Side-chain swaps in a nanobody against ribonuclease VapC

The target is ribonuclease VapC from the Microgenomates group, possibly a single domain of it.

Target sequence: MDKFLIDSDIIIWYLKGRDKEVQLLEELSRKGELFTSVVTIAEIRAGLTKDAKKIIRELKNIFKPLDITEEIAELTGEFKQKYKLDIADMFIAATAVVNKLTLVTYNKKHFSMPQIKLYSVSTPR

Starting nanobody, numbered sequentially like the target: QVQLQESGGGLVQSGGSLRLSCAASRNISRLNRMGWYRQAPGNQRELVASILVGVLIYYVDSVKGRFTISRDIAENTVYLQMNSLNPEDTAVYYCKGNEVIRRTLPAYWGKGTQVTVSS

The two are predicted to dock like this:
Amino acid sequence: MDKFLIDSDIIIWYLKGRDKEVQLLEELSRKGELFTSVVTIAEIRAGLTKDAKKIIRELKNIFKPLDITEEIAELTGEFKQKYKLDIADMFIAATAVVNKLTLVTYNKKHFSMPQIKLYSVSTPR
Amino acid sequence: QVQLQESGGGLVQSGGSLRLSCAASRNISRLNRMGWYRQAPGNQRELVASILVGVLIYYVDSVKGRFTISRDIAENTVYLQMNSLNPEDTAVYYCKGNEVIRRTLPAYWGKGTQVTVSS
């Protein structure tokens, strides 16, 4: 069974109800397990005001949250030094590599590392 | 397995109103997302409105201000109130629901109900 790490943009569109992301997650969940990072949970929580606890609880029912471990933190630092991209993206990249997950994201340019396995997603409409 | 059954479709004059209902065979609170889709002849089925965990509501632009999605836990039902209908709203309307089971998102569909808006 495949293991997918879902980027925050896709989860946000799912919360907003856009049908493309709803269908994508239905499809991925038939192929394997859905994961997210605690970094992504933090980003989403920061954007919520009403019903935040209920929404975050539902996200944790759908996506298994993955913690930042020491190994992930060290690899994040290596990626930040080499690629000089936003540190949140480097945490996501390191989480995918250490946990051997396929990353699902619209931002392929930010995840050009050869160690990352990317899921092929269609351009959003 | 969840079964969904639509009702409330029919023929209505332009400018009129209809209320669609979708009854679920299991407690509606266990369905994380409920939604309404429609399919006109020759077109793909398209999302009209959805509600996630009773709190996050989405409408496509063409129905905003005219349609209202709601659910009633006591009646185990989701509704679509359709006001100011026009002939372009003519379609088969389908109810869709999702569960969350062991981190999967199985989807269930009703059989559809015809809505016809005459000019």

All structures and effects on binding are computed predictions, not measurements.

Step 1. The binder receives Arg33→Gln in CDR1 and Tyr58→Trp in CDR2. Arg33 hydrogen-bonds to the backbone of target Tyr14 and touches Val22, while Tyr58 covers target Lys16 and Gly17. Our model suggests that the pair severely hinders recognition. No reliable pose emerges, so neither swap can be singled out.

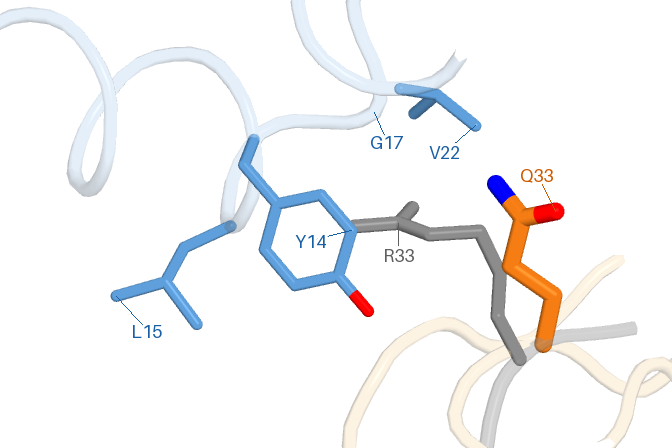
Arg33→Gln beside target Tyr14, Leu15, Gly17 and Val22, with the old side chain gray, the new one orange and target residues blue. Each close-up shows one of several predicted models, with close polar atoms joined by dashes; some don't hold up in repeat predictions, and the text doesn't count them.

Step 2. The swaps are Leu52→Val and Tyr58→His in CDR2, with Val100→Ile and Ala107→Ser in CDR3. The old residues respectively meet target Tyr14 and Leu15, Lys16 and Gly17, Asn61 and Ile62, and, faintly, Glu26. Due to these swaps, the predicted interaction is undermined. His58 adds hydrogen bonds to the target backbone, but binder Arg33 and Val53 lose theirs, which may outweigh the gain.

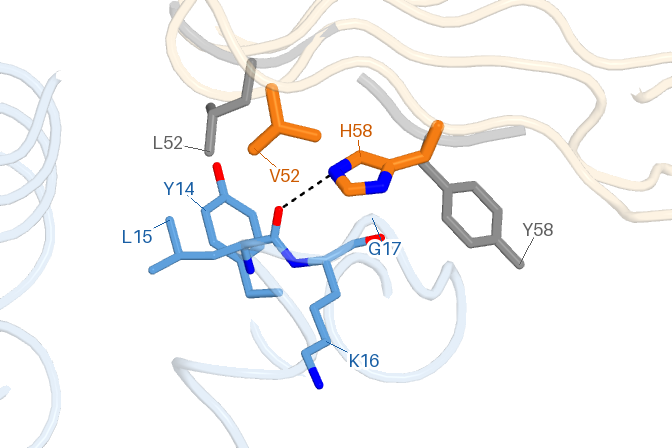
Tyr58→His and Leu52→Val beside target Tyr14, Leu15, Lys16 and Gly17.

Step 3. Asn32→Leu replaces a CDR1 residue hydrogen-bonded to target Tyr14 and Glu58, and Val53→Asp replaces one lying against target Lys54 and Glu58. The resulting binder is predicted to be far looser than the running best. Leu32 offers only packing. Asp53 forms a salt bridge with target Lys54 but also approaches Glu58, a plausible source of repulsion.

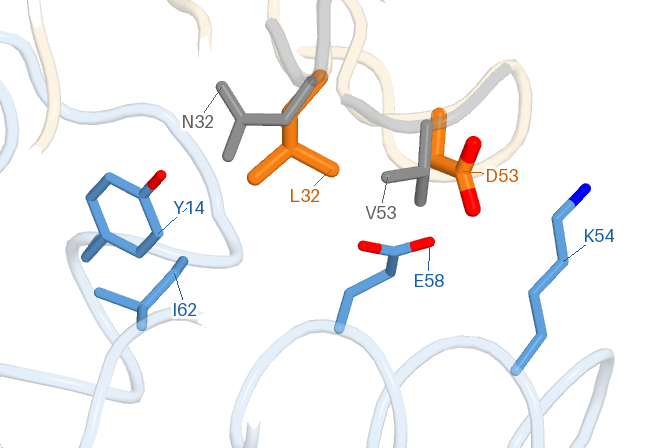
Asn32→Leu and Val53→Asp beside target Tyr14, Lys54, Glu58 and Ile62.

Step 4. Asn32→Pro, Arg33→Lys, Val53→Phe and Leu56→Gly alter residues that together contact target Tyr14, Leu15, Val22, Lys54, Ile55 and Glu58. In the model, they render the binder much less sticky. There is no dependable pose to inspect, though proline restricts a loop and glycine leaves no side chain to pack.

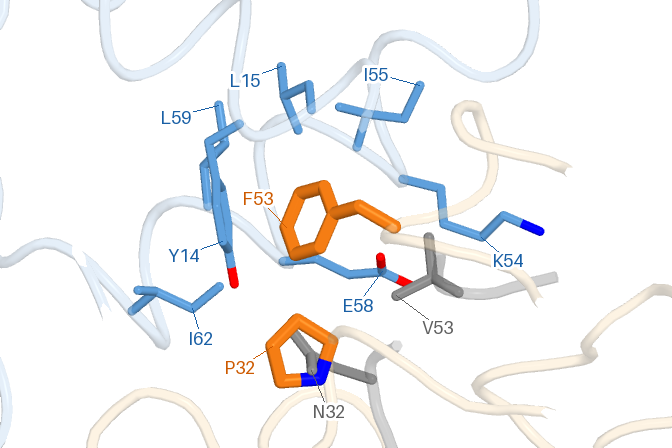
Val53→Phe and Asn32→Pro near target Tyr14, Lys54, Glu58 and Ile62.

Step 5. Leu56→Tyr changes a CDR2 residue resting on target Leu15 and Ile55, and Pro106→Val changes a CDR3 residue with no stable contact. Our model suggests that the pair enhances recognition, and both enter the running best. Tyr56 keeps the same partners, Val106 still has none, and binder Leu105 now reaches target Tyr14. A broader ring on the hydrophobic patch or a more flexible CDR3 could be responsible.

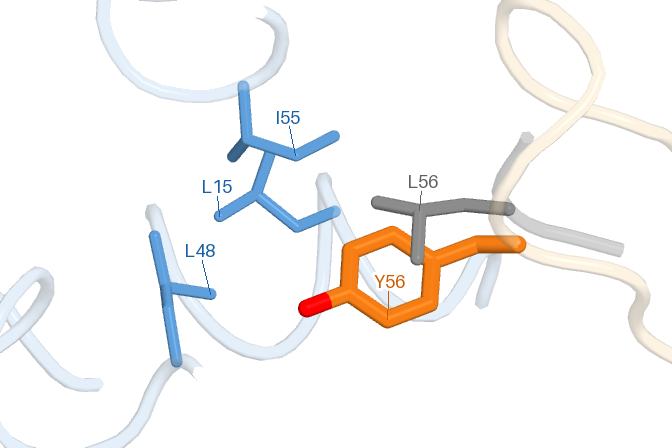
Leu56→Tyr beside target Leu15, Leu48 and Ile55.

Step 6. Asn32→Gln and Arg33→Ile alter residues hydrogen-bonded to target Tyr14. They come with Val100→Leu, at target Asn61 and Ile62, and Arg103→Glu, where arginine bonds to the backbone of target Lys60 and Phe63. The computed interaction is badly undermined. Gln32 and Ile33 only graze the target, while Glu103 pairs with target Lys64 but nears target Glu33. The lost hydrogen bonds probably outweigh the new salt bridge.

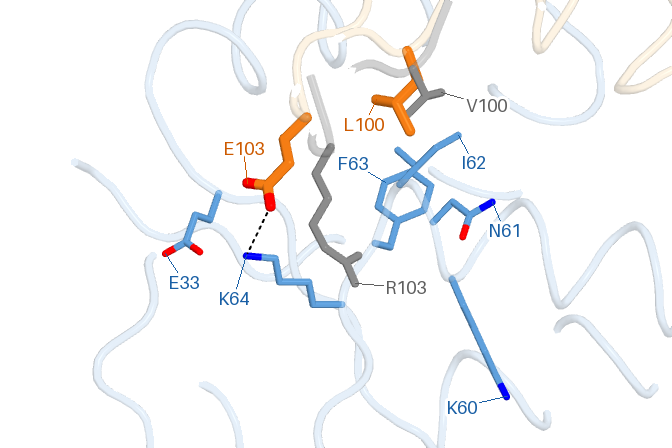
Arg103→Glu and Val100→Leu beside target Glu33, Lys60, Asn61, Ile62 and Lys64.

Step 7. Ser50→Val, Leu52→Pro and Tyr58→Leu alter CDR2 along target Leu15 to Arg18. Leu105→Phe changes a CDR3 residue nestled against target Tyr14, Leu25 and Glu26. This binder is expected to be looser than the running best. Phe105 additionally reaches target Val22 and Ile62, but Leu58 retains only Gly17, and Pro52 shifts from Leu15 to Lys16. A disturbed CDR2 may cancel any benefit of the larger ring.

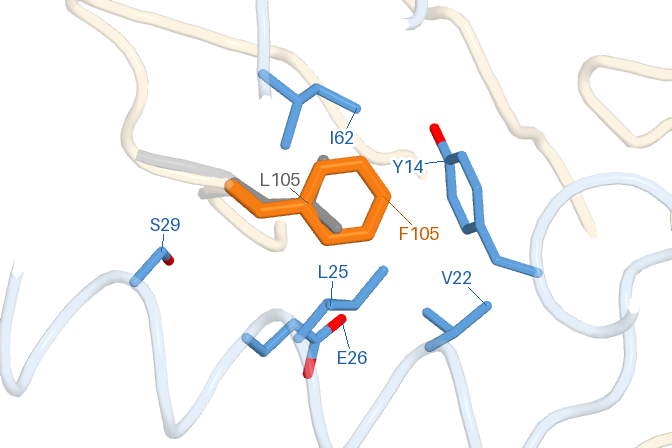
Leu105→Phe among target Tyr14, Val22, Leu25, Glu26 and Ile62.

Step 8. Arg33→Val replaces the residue at target Tyr14 and Val22, and Lys96→Asn replaces the CDR3 salt-bridge partner of target Glu26. Together they make the modelled binder far less sticky, and no trustworthy pose is found. Removing positive charge opposite the acidic target Asp19 and Glu26 is a possible cause.

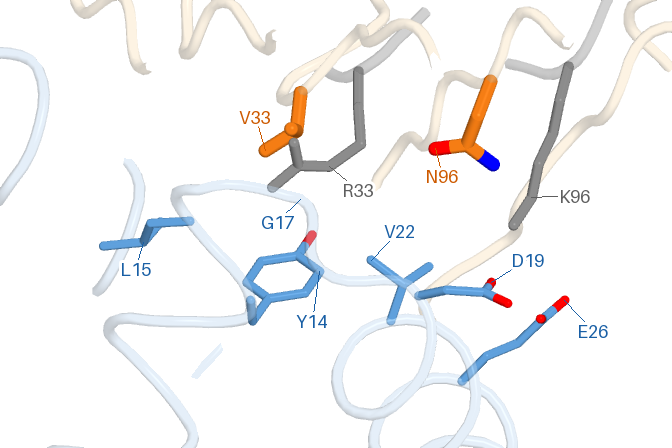
Arg33→Val and Lys96→Asn near target Tyr14, Asp19, Val22 and Glu26.

Step 9. Leu52→Phe, Val53→Tyr and Tyr58→His alter CDR2 contacts with target Leu15 to Arg18, Lys54 and Glu58. Leu105→Gln changes the residue against target Tyr14, Leu25 and Glu26. Our model suggests that the set greatly hinders recognition. Tyr53 and Gln105 hydrogen-bond to target Glu58 and Tyr14 respectively, but Gln105 leaves Leu25 and His58 keeps only Gly17. The new polar bonds apparently fail to repay the lost packing.

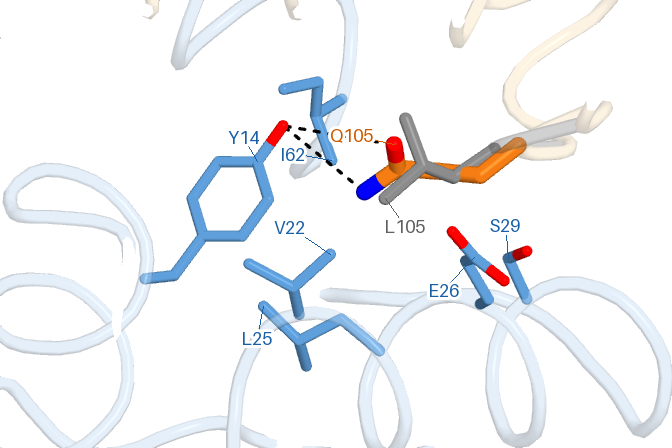
Leu105→Gln among target Tyr14, Leu25, Glu26 and Ser29.

Step 10. Arg33→His and Leu52→Arg change residues at target Tyr14, Val22 and Leu15. Thr104→Val and Leu105→Val change those at target Ser29, Tyr14, Leu25 and Glu26. With these swaps, the predicted interaction is weakened. Arg52 gains a salt bridge with target Glu58, but His33 no longer reaches Val22 and Val105 loses Tyr14, so shorter side chains may be the cost.

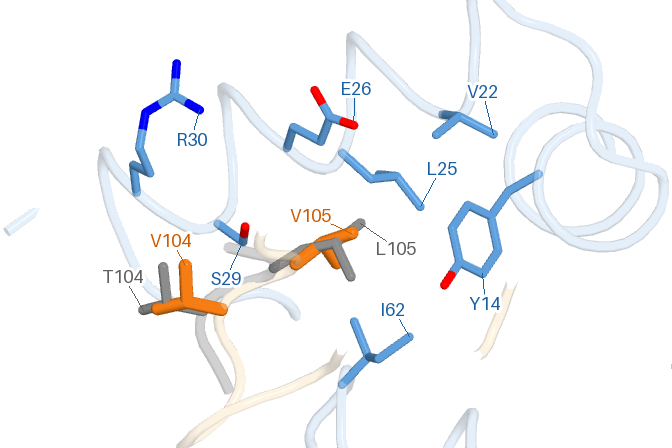
Leu105→Val and Thr104→Val beside target Tyr14, Leu25, Glu26 and Ser29.

Step 11. The swaps are Asn32→Val, Leu52→Asn, Gly54→Phe and Val55→Asp. Asn32 bonds to target Tyr14 and Glu58, Leu52 touches Leu15, Gly54 has no lasting contact, and Val55 meets Asp51 and Ile55. The result is predicted to bind more tightly and becomes the running best, with all four swaps. Phe54 lies against target Lys54, Ile55 and Glu58, Val32 touches Glu58, and Asp55 has no steady partner. Asn52 bonds to the backbone of target Leu15, binder Arg33 and Ser50 bond to that of Gly17, and Arg33 gains a salt bridge with Asp19. The added ring and the polar network may both contribute.

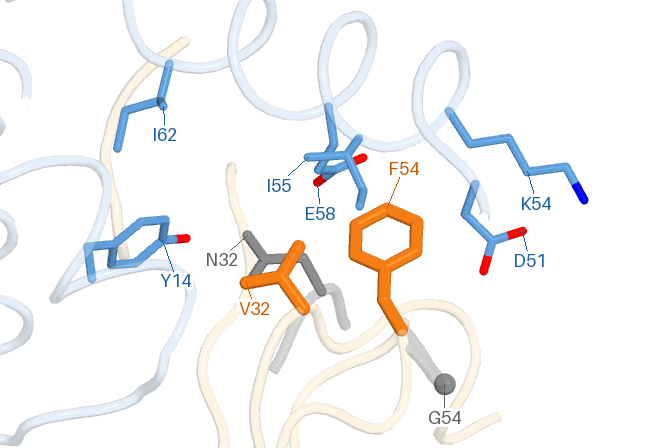
Asn32→Val and Gly54→Phe beside target Tyr14, Lys54, Ile55 and Glu58.

Step 12. Arg33→Lys changes the partner of target Gly17, Asp19 and Val22, and Tyr58→Arg the residue over Gly17 and Arg18. Val100→Tyr and Thr104→Ser alter contacts with target Asn61, Ile62 and Ser29. The modelled binder becomes much less sticky. Ser104 loosens from Ser29 and binder Ser50 loses its hydrogen bond, but the other new residues keep their partners. The contacts do not explain so large a drop.

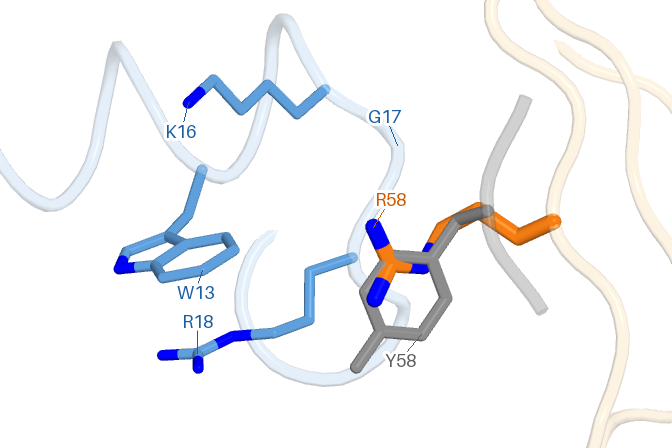
Tyr58→Arg beside target Trp13, Lys16, Gly17 and Arg18.

Step 13. Phe54→Tyr adds a hydroxyl to the ring on target Lys54, Ile55 and Glu58. Arg103→Lys changes the residue at target Lys60 and Lys64. Our model suggests that the pair leaves recognition essentially unaffected, and neither is kept. Tyr54 adds a hydrogen bond to target Glu58, while Lys103 holds the Lys60 backbone but loses Lys64. Both swaps seem to preserve the chemistry that matters.

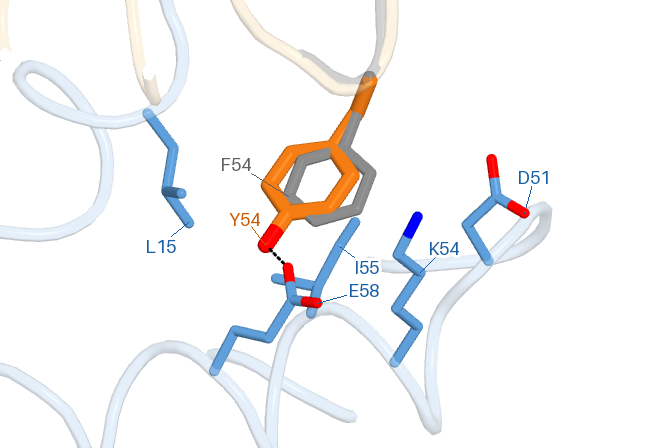
Phe54→Tyr beside target Leu15, Lys54, Ile55 and Glu58.

Step 14. Phe54→Tyr returns with Tyr58→Phe, over target Gly17 and Arg18. Asn98→Leu and Arg103→Thr replace residues hydrogen-bonded to target Glu26 and the Lys60 backbone. Due to these swaps, the computed interaction is undermined. Both rings remain packed, but the two CDR3 residues lose their hydrogen bonds and binder Arg33 loses its salt bridge. Since Tyr54 is tolerated in step 13, these polar losses are likelier causes.

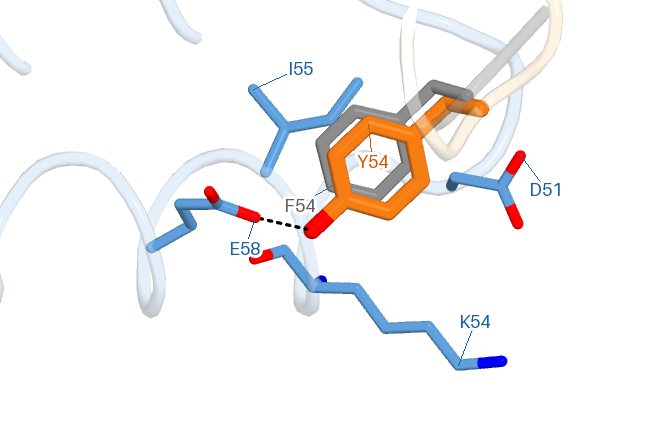
Phe54→Tyr beside target Asp51, Lys54, Ile55 and Glu58.

Step 15. Tyr58→Arg, over target Gly17 and Arg18, accompanies Asn98→Ser, Thr104→Phe and Ala107→Ile. Asn98 bonds to target Glu26, Ala107 grazes it, and Thr104 touches Ser29. This binder is predicted to be looser than the running best. Ile107 now meets Glu26, but Ser98 seems too short to bond there, and Phe104 moves to target Met1, Gly32 and Glu33. A poorer CDR3 fit may be responsible.

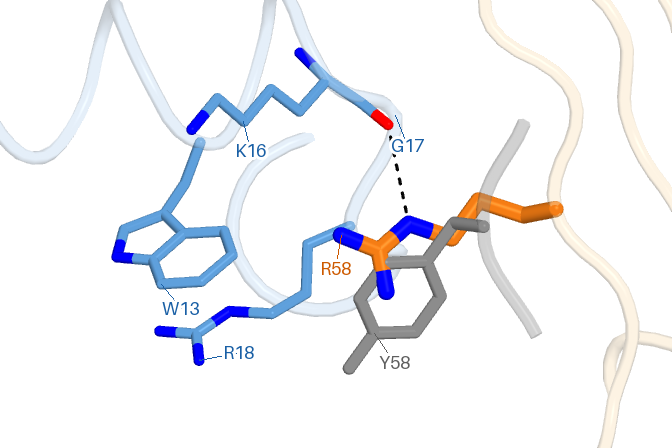
Tyr58→Arg near target Trp13, Lys16, Gly17 and Arg18.

Step 16. Val32→Asn and Phe54→His change residues that touch target Glu58. Tyr58→Phe alters the cover over Gly17 and Arg18, and Leu105→Met the contact with Tyr14, Leu25 and Glu26. In the model, they render the binder less sticky. Asn32 and His54 both hydrogen-bond to target Glu58, and Met105 adds Ile62. However, binder Arg33 and Ser50 release target Gly17 and the Asp19 salt bridge disappears, which may cost more.

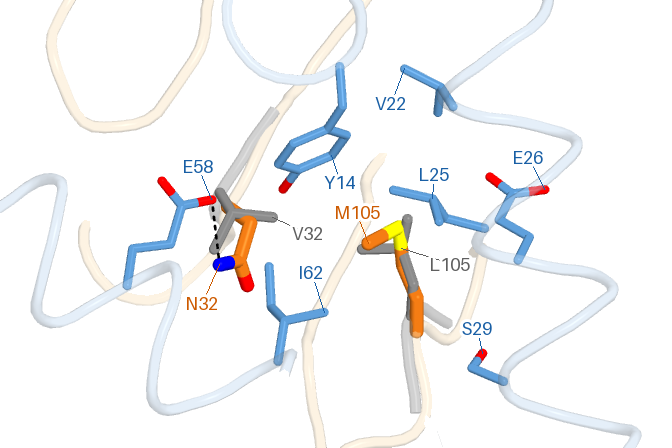
Leu105→Met and Val32→Asn beside target Tyr14, Leu25, Glu26, Glu58 and Ile62.

Step 17. Tyr58→Arg, over target Gly17 and Arg18, is paired with Val100→Pro, at target Asn61 and Ile62. Our model suggests that recognition is about unchanged, and the running best stands. Both new residues keep these partners, and Arg58 bonds to the backbone of target Lys16, although the hydrogen bonds to Gly17 are lost. Arg58 alone therefore probably does not explain steps 12 and 15.

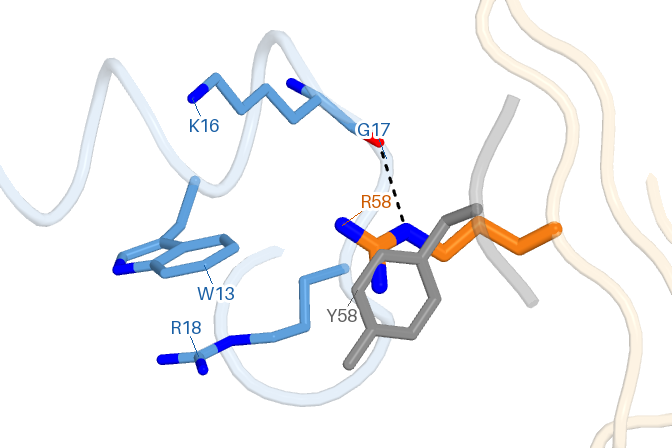
Tyr58→Arg with target Trp13, Lys16, Gly17 and Arg18.

Step 18. Tyr56→Met changes the residue on target Leu15, and Leu105→Asn the one against target Tyr14, Leu25 and Glu26. Due to the pair, the predicted interaction is undermined. Met56 still touches Leu15, but Asn105 loses Tyr14 and Leu25, and binder Arg33 loses its salt bridge. A small polar amide is probably a poor match for this hydrophobic surface.

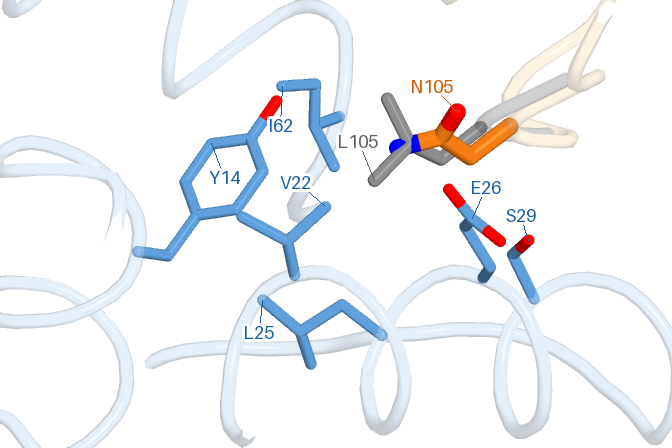
Leu105→Asn among target Tyr14, Leu25, Glu26 and Ser29.

The overall best is the design from step 11, carrying Asn32→Val, Leu52→Asn, Gly54→Phe, Val55→Asp, Leu56→Tyr and Pro106→Val. It has a confidently modelled interface and is predicted to bind far better than the start.

Final sequence: QVQLQESGGGLVQSGGSLRLSCAASRNISRLVRMGWYRQAPGNQRELVASINVFDYIYYVDSVKGRFTISRDIAENTVYLQMNSLNPEDTAVYYCKGNEVIRRTLVAYWGKGTQVTVSS

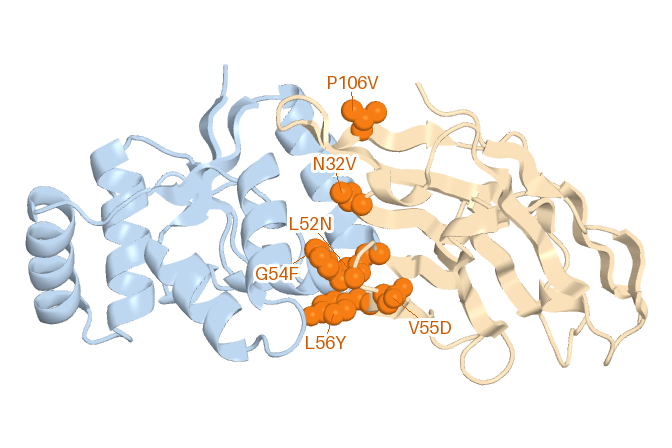
The whole final complex, with the target pale blue, the binder pale orange and side chains that differ from the start as orange spheres.

The predictions favor a binder that combines hydrophobic packing on the target's helices with polar contacts around its Gly17 loop, although no swap is tested alone. For packing, they favor Phe or Tyr at binder position 54 against target Lys54, Ile55 and Glu58, Tyr56 on target Leu15, and Leu105 against target Tyr14 and Leu25. For polar contacts, they favor binder Arg33 at target Gly17 and Asp19, Ser50 and Asn52 along the target backbone, and Lys96 and Asn98 at target Glu26. Position 103 suits a long basic side chain that reaches the backbone of target Lys60, and the unvaried framework residues Tyr37 and Leu47 meet target Asp19. Binder positions 58 and 100 allow some latitude, accepting Arg and Pro together.

The predictions argue against replacing binder Arg33 or Leu105, since every design that does so fares worse. They also discourage placing an acid where it nears target Glu33 or Glu58, and giving up established packing for a new hydrogen bond.